Nanobody design against a DUF3887 domain-containing protein

The target is a DUF3887 domain-containing protein from Spirosoma pollinicola, possibly a single domain of it.

Target sequence: MNHTTLFLIAGLLAHVAQAQTFRASATNSKLDSLAKLAQRFTNNNQPDSLYALMGDDFKKAISMNRVKQVLRGINKEAGEWISLESQAVTGGVAHYKAVFKLMSFNFYISQDKQGKIYTYLFKPL

Starting nanobody (VHH), numbered sequentially along the chain: QVQLAESGGGLVQAGGSLRLSCAASGRTSGIKREGWFRQAPGKERDFVAGINRNGGRTYYADSVKGRFTITRDNYKNTLYLQMDSLKPEDTAVYYCKGVEVKYWILEFEKVWGQGTLVTVSS

This is the structural model for those sequences.
């Protein structure tokens, strides 16, 4: 999930772009709910709750303590996560513009078969 | 490696003005936000003003709005803080800060200058 996360997302986006000309969707309600939970737990500084949303494969790449540090850093350097503006859902990966008080990013999220986070990735706009 | 160097501090009378500079050197392309912080004796470092590199959007602490102006010269790679209508409570060591973004799960790396002292006498 660590550096292979980028490969999986790139490969997934490429596959979905080719197939998605037929089944494009701007929103997936399950992924949207998951993204909104991540937003809430980030804003409320609930690293335990955010970590519990992460799938087993994802947890192999990141520890609870690192999630704690990530949330503190976001709170300090980006501020409140104000909105998730849906862009696309492609090949099971939801893409948002994630707007924080002080910064904005592209944000990608997907789920595994248990409904836990499989992809969780910020990229520059 | 990024290095930040502040200058322009000094002693000034209440009501006066100062302009602080922060020269950045090294690999600065990864810096996405810059700002000024200040630390009075016995206090924590407090936010003063910030600027985003992409669109130049600025942010100010309530205590300095209307009196301080943050600007950036992209060519000189230098951050400025114009401080007007200075008050004794503005007395502090002023620090320049740069913030680099590490993507994936969204992490931030920070670099600080060494600070420049501003003393505002009554």
């Amino acid at each position: 999930m660590n550096h292979t996360t980028l490969f999986l997302i790139a490969g997934l986006l490429a596959h979905v772009a080719q197939a998605q000309t037929f089944r494009a969707s701007a929103t997936n309600s399950k992924l949207d709910s998951l993204a909104k939970l991540a937003q809430r737990f980030t804003n409320n500084n609930q690293p335990d709750s955010l970590y519990a949303l992460m799938g087993d494969d994802f947890k192999k790449a990141i520890s609870m303590n690192r999630v704690k540090q990530v949330l503190r850093g976001i709170n300090k350097e980006a501020g409140e996560w104000i909105s998730l503006e849906s862009q696309a859902v492609t090949g099971g990966v939801a893409h948002y513009k994630a707007v924080f008080k002080l910064m904005s990013f592209n944000f990608y999220i997907s789920q595994d078969k248990q409904g836990k986070i499989y992809t969780y990735l910020f990229k520059p706009l | 490696q990024v290095q930040l160097a502040e200058s322009g501090g000094g002693l000034v009378q209440a009501g006066g003005s100062l302009r602080l500079s922060c020269a950045a050197s090294g690999r600065t392309s990864g810096i996405k936000r810059e700002g000024w912080f200040r630390q009075a004796p016995g206090k924590e470092r407090d936010f003063v003003a910030g600027i985003n590199r992409n669109g130049g959007r600025t942010y100010y602490a309530d205590s300095v709005k209307g009196r301080f102006t943050i600007t950036r010269d992209n060519y000189k790679n230098t951050l400025y803080l114009q401080m007007d209508s200075l008050k004794p409570e503005d007395t502090a060591v002023y620090y320049c800060k740069g913030v680099e973004v590490k993507y994936w799960i969204l992490e931030f790396e920070k670099v600080w200058g060494q600070g420049t002292l501003v003393t505002v006498s009554s």

All structures and binding outcomes here are predicted by computation, and none has been measured.

1. V99T, in the nanobody's CDR3, ranks worse than the starting design. V99 rests against target E77, and the similarly shaped threonine keeps that contact while adding a hydrogen bond to it. The contacts do not explain the decline, though the new bond may fail to repay the cost of taking a hydroxyl out of water. The starting sequence remains the working design.

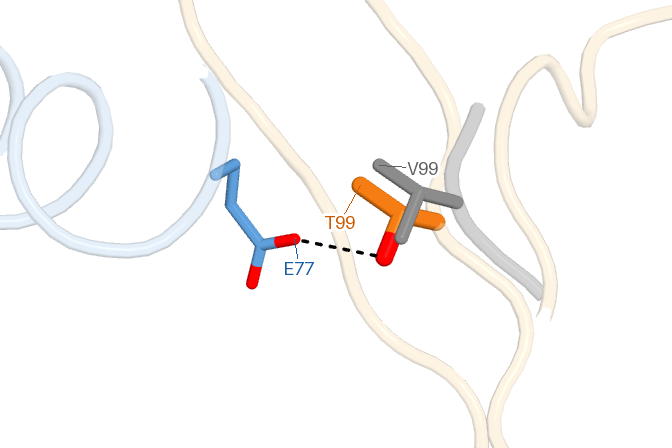
V99T beside target E77, with the old side chain in gray, the new one in orange and the target in blue. The close-ups each come from a single predicted structure, whose polar contacts are dashed; the text counts only contacts that most of the models share.

2. With K32A and R33S together in CDR1, the modelled interaction gets weaker. K32 only grazes target M103, and alanine sits more closely against it. R33, however, lies against target L102 and M103, whereas the much shorter serine hardly reaches M103. In this pose the lost packing may outweigh the gain, but the two effects are not separated.

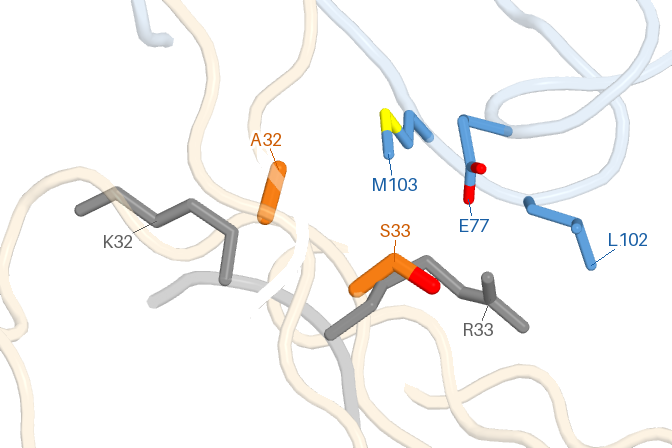
R33S and K32A with target E77, L102 and M103.

3. The CDR3 pair Y103V and L106F is predicted to be severely damaging. In the working design, Y103 lies against target F105, F122, K123 and P124, and L106 nestles among target I74, F100, F105 and F122. The variant cannot be placed reliably on the target, so its contacts are unknown. Shrinking one side chain while enlarging the other may spoil the loop's fit to this largely hydrophobic surface.

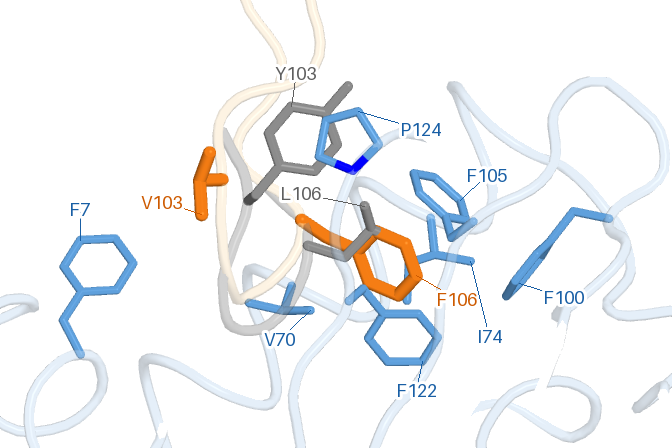
L106F and Y103V with target I74, F100, F105, F122 and P124.

4. Combining K32A in CDR1 with W104E and L106P in CDR3 is expected to reduce affinity greatly. Binder W104 contacts target F58, A61 and L121, and its backbone hydrogen-bonds to that of target F122. The variant removes this large ring, the hydrophobic L106 side chain and the lightly engaged lysine all at once. No dependable pose emerges, and the loss cannot be assigned to any one replacement.

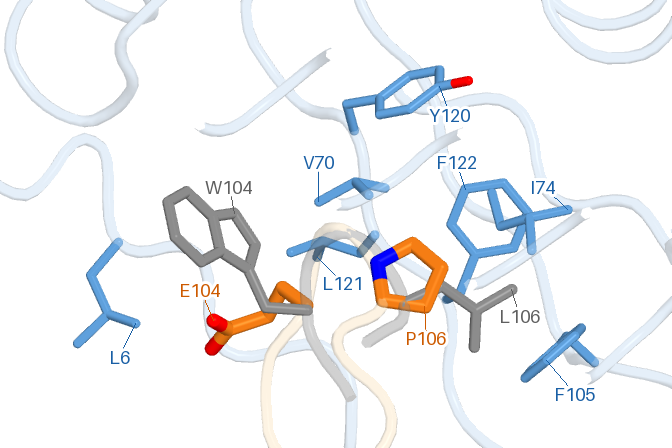
W104E and L106P with target I74, F105, Y120, L121 and F122.

5. I105L with L106D, both in CDR3, ranks far worse. Binder I105 normally touches target F58, I62, R66 and V70, and leucine keeps its hydrophobic character with different branching. Aspartate is the more drastic change, putting a charge where L106 meets nonpolar side chains. That makes it the likelier cause, although the variant has no trustworthy pose and neither replacement is isolated.

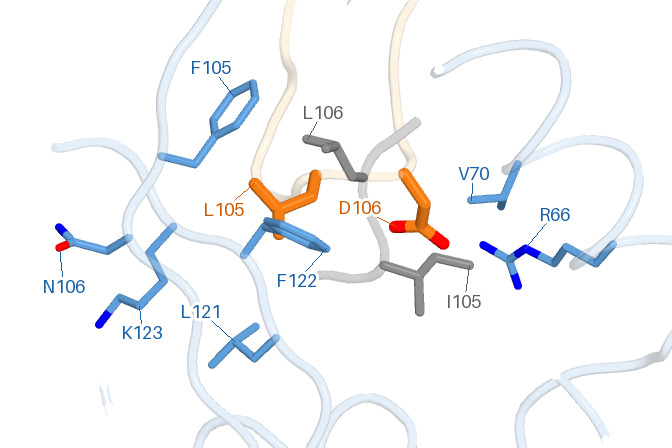
I105L and L106D, laid onto the earlier design's pose, with target R66, V70, F105 and F122.

6. When Y59W in CDR2 accompanies Y103H in CDR3, the modelled interaction gets much weaker. Binder Y59, which leans on target L102, becomes bulkier, while the ring lying against target F105 and F122 becomes smaller and more polar. Either could disturb the fit, but the placement of the variant is too uncertain to tell.

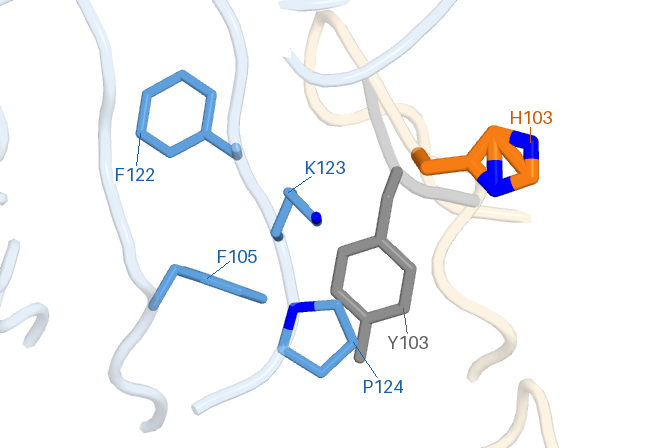
Y103H with target F105, F122, K123 and P124.

7. L106P alone is predicted to be highly damaging. The leucine fits among target I74, F100, F105 and F122, and with proline there the nanobody has no reliable pose. Proline is shorter, restricts the backbone and lacks an amide hydrogen, so it probably does not suit CDR3 as the loop sits in this working design. This replacement could by itself account for the outcome of variant 4.

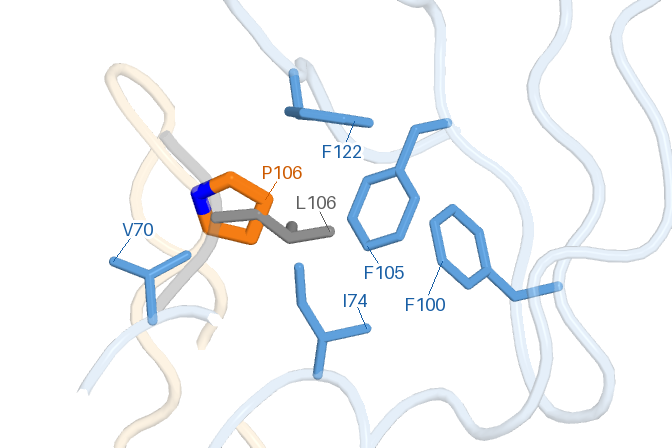
L106P with target V70, I74, F100, F105 and F122.

8. N52Q in CDR2 plus Y103F in CDR3 ranks far worse. Binder N52 hydrogen-bonds to the backbone of target L102, and glutamine carries the same amide on a longer arm, which may misplace it. Phenylalanine removes only the hydroxyl from the ring beside target F122 and K123. Both changes are conservative, and without a credible pose the contacts cannot explain so large a drop.

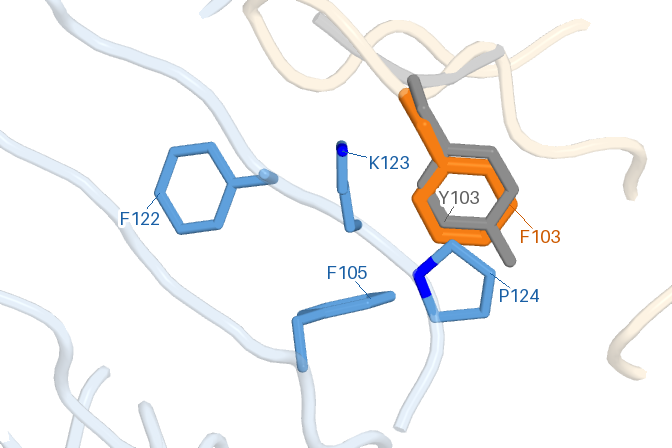
Y103F with target F105, F122, K123 and P124.

9. R33S in CDR1, together with Y103D and W104E in CDR3, is expected to enhance affinity. The pose shifts. S33 keeps arginine's contacts with target L102 and M103 and adds a hydrogen bond to the L102 backbone. The acidic residues give up the aromatic packing: D103 only skims target F122, K123 and P124, and E104 just brushes target L121 and F122.

Elsewhere, binder K32 reaches target P124 and L125, and binder N52 trades its bond to the backbone of target L102 for one to that of F100. Binder Y59 leaves target L102, and binder I105 leaves target I62. The gain may come from better seating of CDR1 and CDR2, though no single replacement can be credited. This variant becomes the working design.

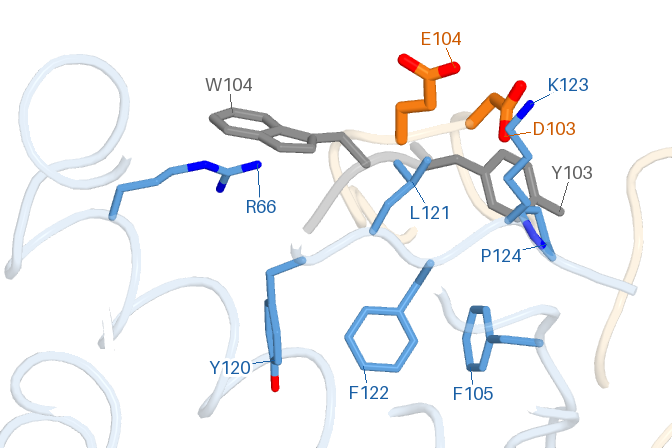
W104E and Y103D with target R66, F105, L121, F122, K123 and P124.

10. With K97R and D103N in CDR3, the modelled interaction gets weaker. Arginine preserves the salt bridge from binder position 97 to target E77. D103 lightly touches target F122 through P124, whereas the neutral asparagine grazes target T5 and R66. Binder Y59, V101 and E104 gain contacts, but binder K32 loses target L125, and N52 loses its bonds to the target backbone at F100 and M103. Those distant losses may explain the result.

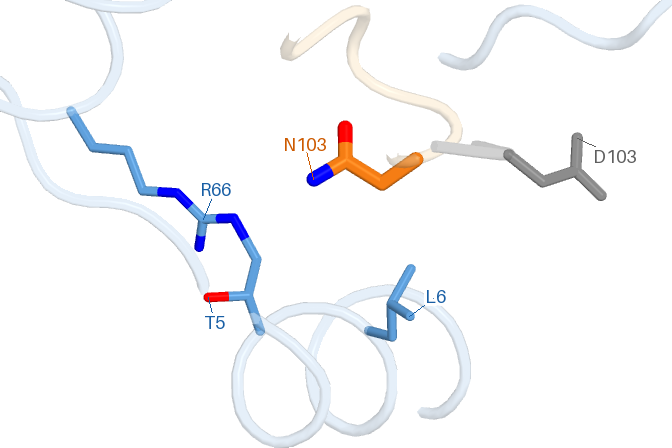
D103N with target T5, L6 and R66, the old binder laid onto the new pose.

11. K32A on its own is predicted to be tolerated, ranking about level with the working design. The lysine contacts target M103, P124 and L125, while alanine contacts target M103 and F105. Binder Y59 gains target K101 and L102, and binder V101 gains target F105. Meanwhile, binder S33 loses its hydrogen bond and binder N54 loses target K97 and S104. The changes appear to cancel, and K32 is kept.

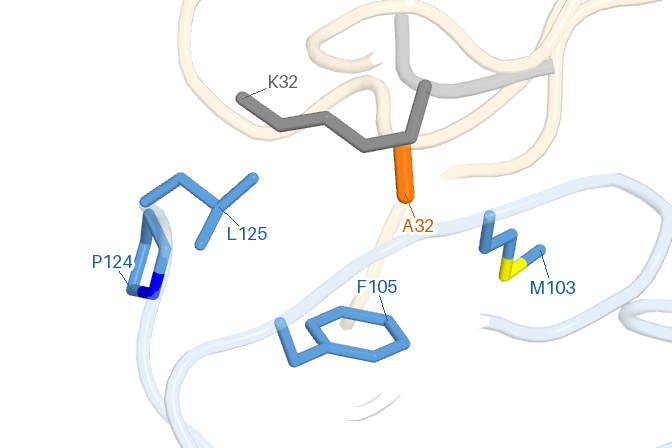
K32A with target M103, F105, P124 and L125.

12. N52W in CDR2 with D103Q in CDR3 is expected to reduce affinity sharply. Binder N52 now hydrogen-bonds to target S104 and the backbone of target F100 and M103, while resting against L102 and M103. Tryptophan is unlikely to reproduce this compact polar network. D103 has little contact to lose, so suspicion falls on position 52, but there is no dependable pose to confirm it.

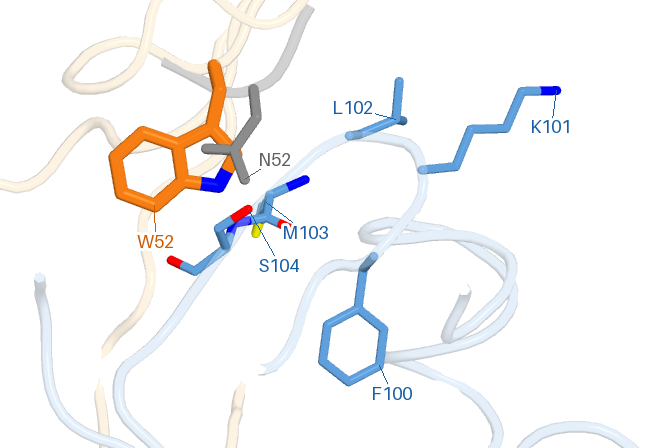
N52W with target F100, K101, L102, M103 and S104.

13. G50L in CDR2 and I105D in CDR3 together rank far worse. Binder G50 scarcely meets target L102, and binder I105 hydrogen-bonds through its backbone to target R66. Leucine may crowd a site that had no side chain, and aspartate may alter how CDR3 sits. The variant cannot be placed with confidence, so the cause remains open.

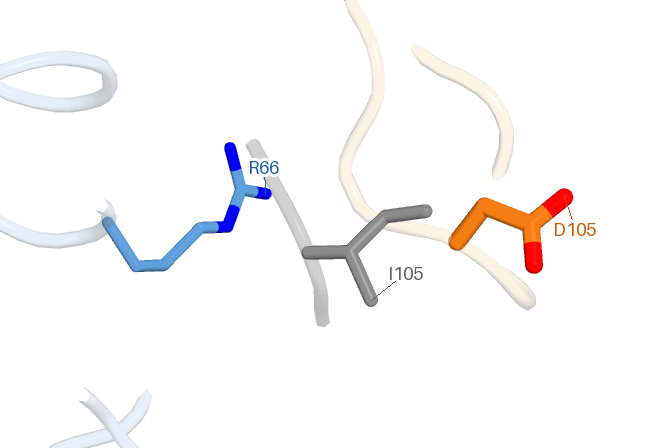
I105D, laid onto the earlier design's pose, with target R66.

14. The CDR1 replacement S33P is predicted to be very damaging. The serine sits against target L102 and M103 and hydrogen-bonds to the L102 backbone, whereas the proline variant yields no reliable pose. Proline cannot donate a hydrogen bond and may also distort the nanobody's backbone here.

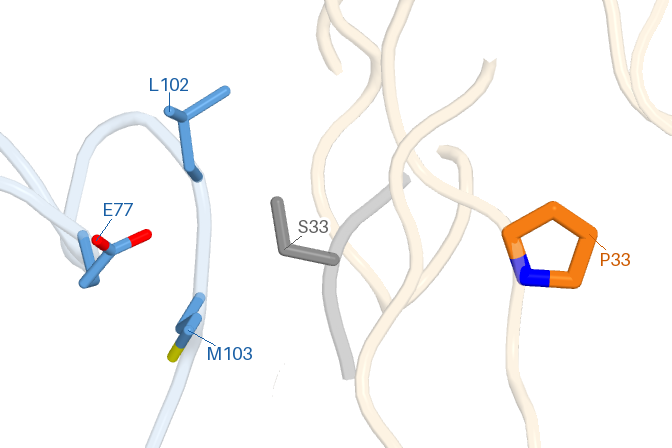
S33P, laid onto the earlier design's pose, with target E77, L102 and M103.

15. K32S, also in CDR1, ranks worse. Serine keeps target M103 but loses target P124 and L125, and binder S33 and N54 lose contacts as they do with alanine. Binder Y59, V101 and E104 gain some in return. Since alanine is tolerated, losing the lysine is not a sufficient explanation. The difference may be alanine's nonpolar contact with target F105, which serine lacks.

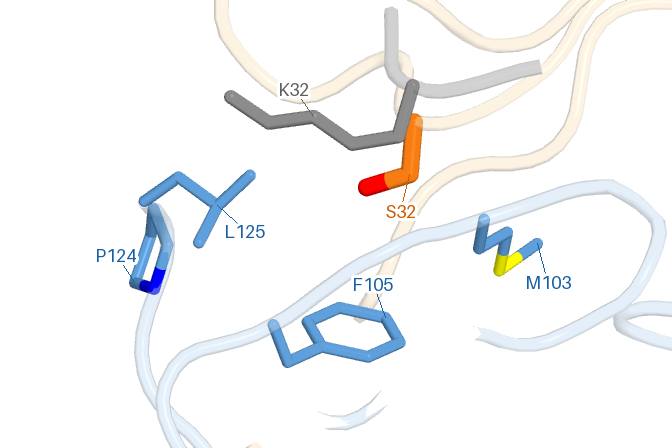
K32S with target M103, F105, P124 and L125.

16. N54E in CDR2 with I105L in CDR3 is predicted to be advantageous. Glutamate turns asparagine's hydrogen bond with target K97 into a salt bridge, adds a hydrogen bond to target S104, and stays against S104 and L125. Leucine retains isoleucine's backbone bond to target R66. The new charge pair is the likelier source of the gain, though it is not tested alone. Both replacements enter the working design.

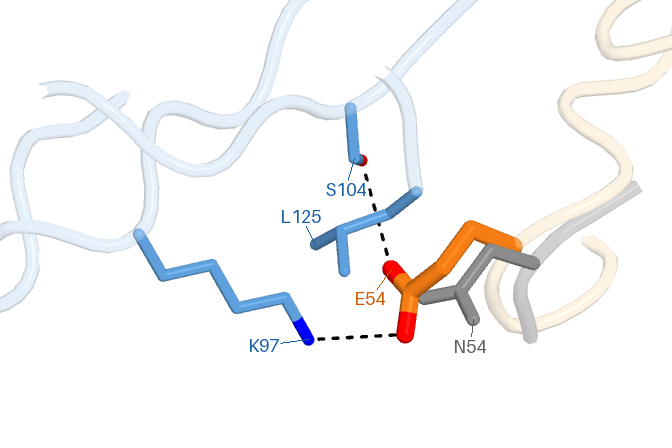
N54E with target K97, S104 and L125, the old binder laid onto the new pose.

17. With G50S in CDR2 and V99Q and L105W in CDR3, the modelled interaction gets far weaker. In the working design, G50 is just within reach of target L102, V99 rests on target M103, and the L105 backbone bonds to target R66. Every replacement adds bulk, so crowding is plausible, but no trustworthy pose is available to show where.

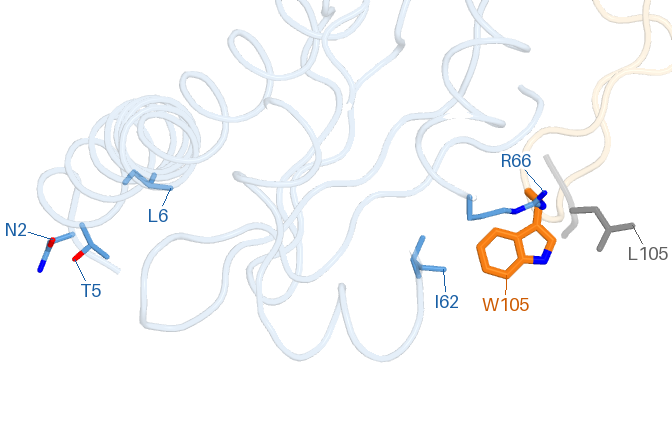
L105W with target N2, T5, L6, I62 and R66.

18. L106P, made in the current working design, is expected to enhance affinity. Here the leucine contacts only target F122, whereas proline meets target I74, F105 and F122. Binder V101 gains target F105, binder D103 trades target P124 for a salt bridge with target R66, and the E104 backbone bonds to that of target F122. Binder L105 loses its backbone bond to R66.

The same replacement is highly damaging in variant 7, where the neighboring residues and pose differ and leucine has more contact to lose. Proline's rigidity may favor a well-fitting shape in the altered loop. It is carried forward.

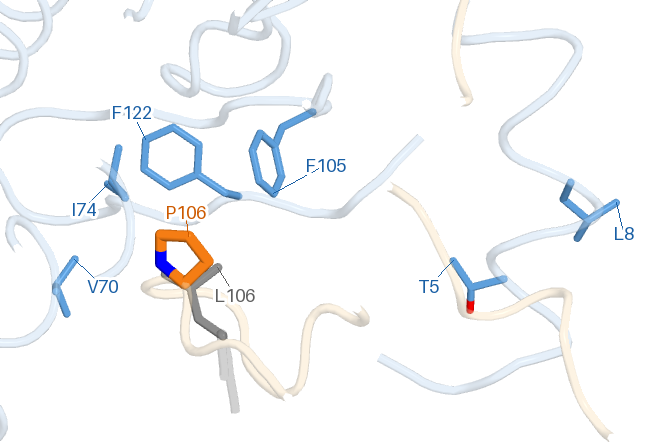
L106P with target V70, I74, F105 and F122.

Variant 18 is the best design overall, carrying R33S, N54E, Y103D, W104E, I105L and L106P. It ranks far better than the start, and its interface is predicted with confidence.

Final sequence: QVQLAESGGGLVQAGGSLRLSCAASGRTSGIKSEGWFRQAPGKERDFVAGINREGGRTYYADSVKGRFTITRDNYKNTLYLQMDSLKPEDTAVYYCKGVEVKDELPEFEKVWGQGTLVTVSS

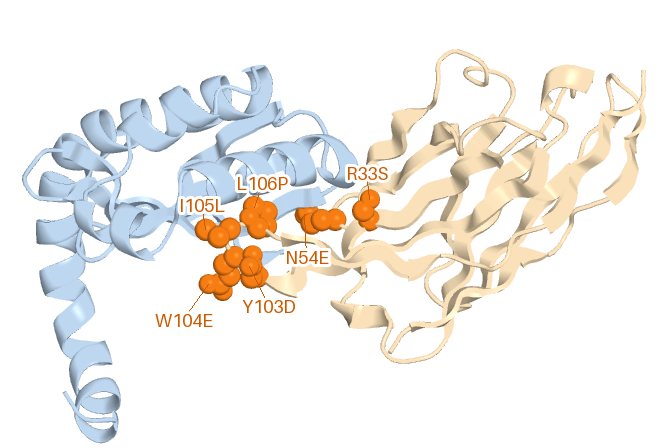
The final complex, with the target in pale blue, the binder in pale orange and the side chains that differ from the start as orange spheres.

Against this target, the predictions favor a hydrophobic center bordered by complementary charges. Binder V101, P106 and F108 together cover target I74, M103, F105 and F122, while L105 lies against target I62, R66 and V70. Around them, acidic binder D103 and E107 pair with target R66, basic binder K97 and K110 pair with target E77, and binder E54 pairs with target K97. V101, E107, F108 and K110 are never varied, so their roles rest on modelled contacts alone.

Along the target stretch from F100 to S104, the predictions favor small hydrogen-bonding side chains, namely binder S33 and N52. At binder position 32, lysine or alanine ranks better than serine, and at 99 valine ranks better than threonine.

The predictions argue against proline at binder position 33. Less certainly, since these come only in combinations, they also disfavor larger residues at 50 or 52, aspartate at 105 or 106, and tryptophan at 105. Some preferences depend on context: serine at 33 is part of a gain when introduced with acidic residues at 103 and 104, and proline at 106 is favored in the remodelled nanobody but strongly disfavored in the starting one.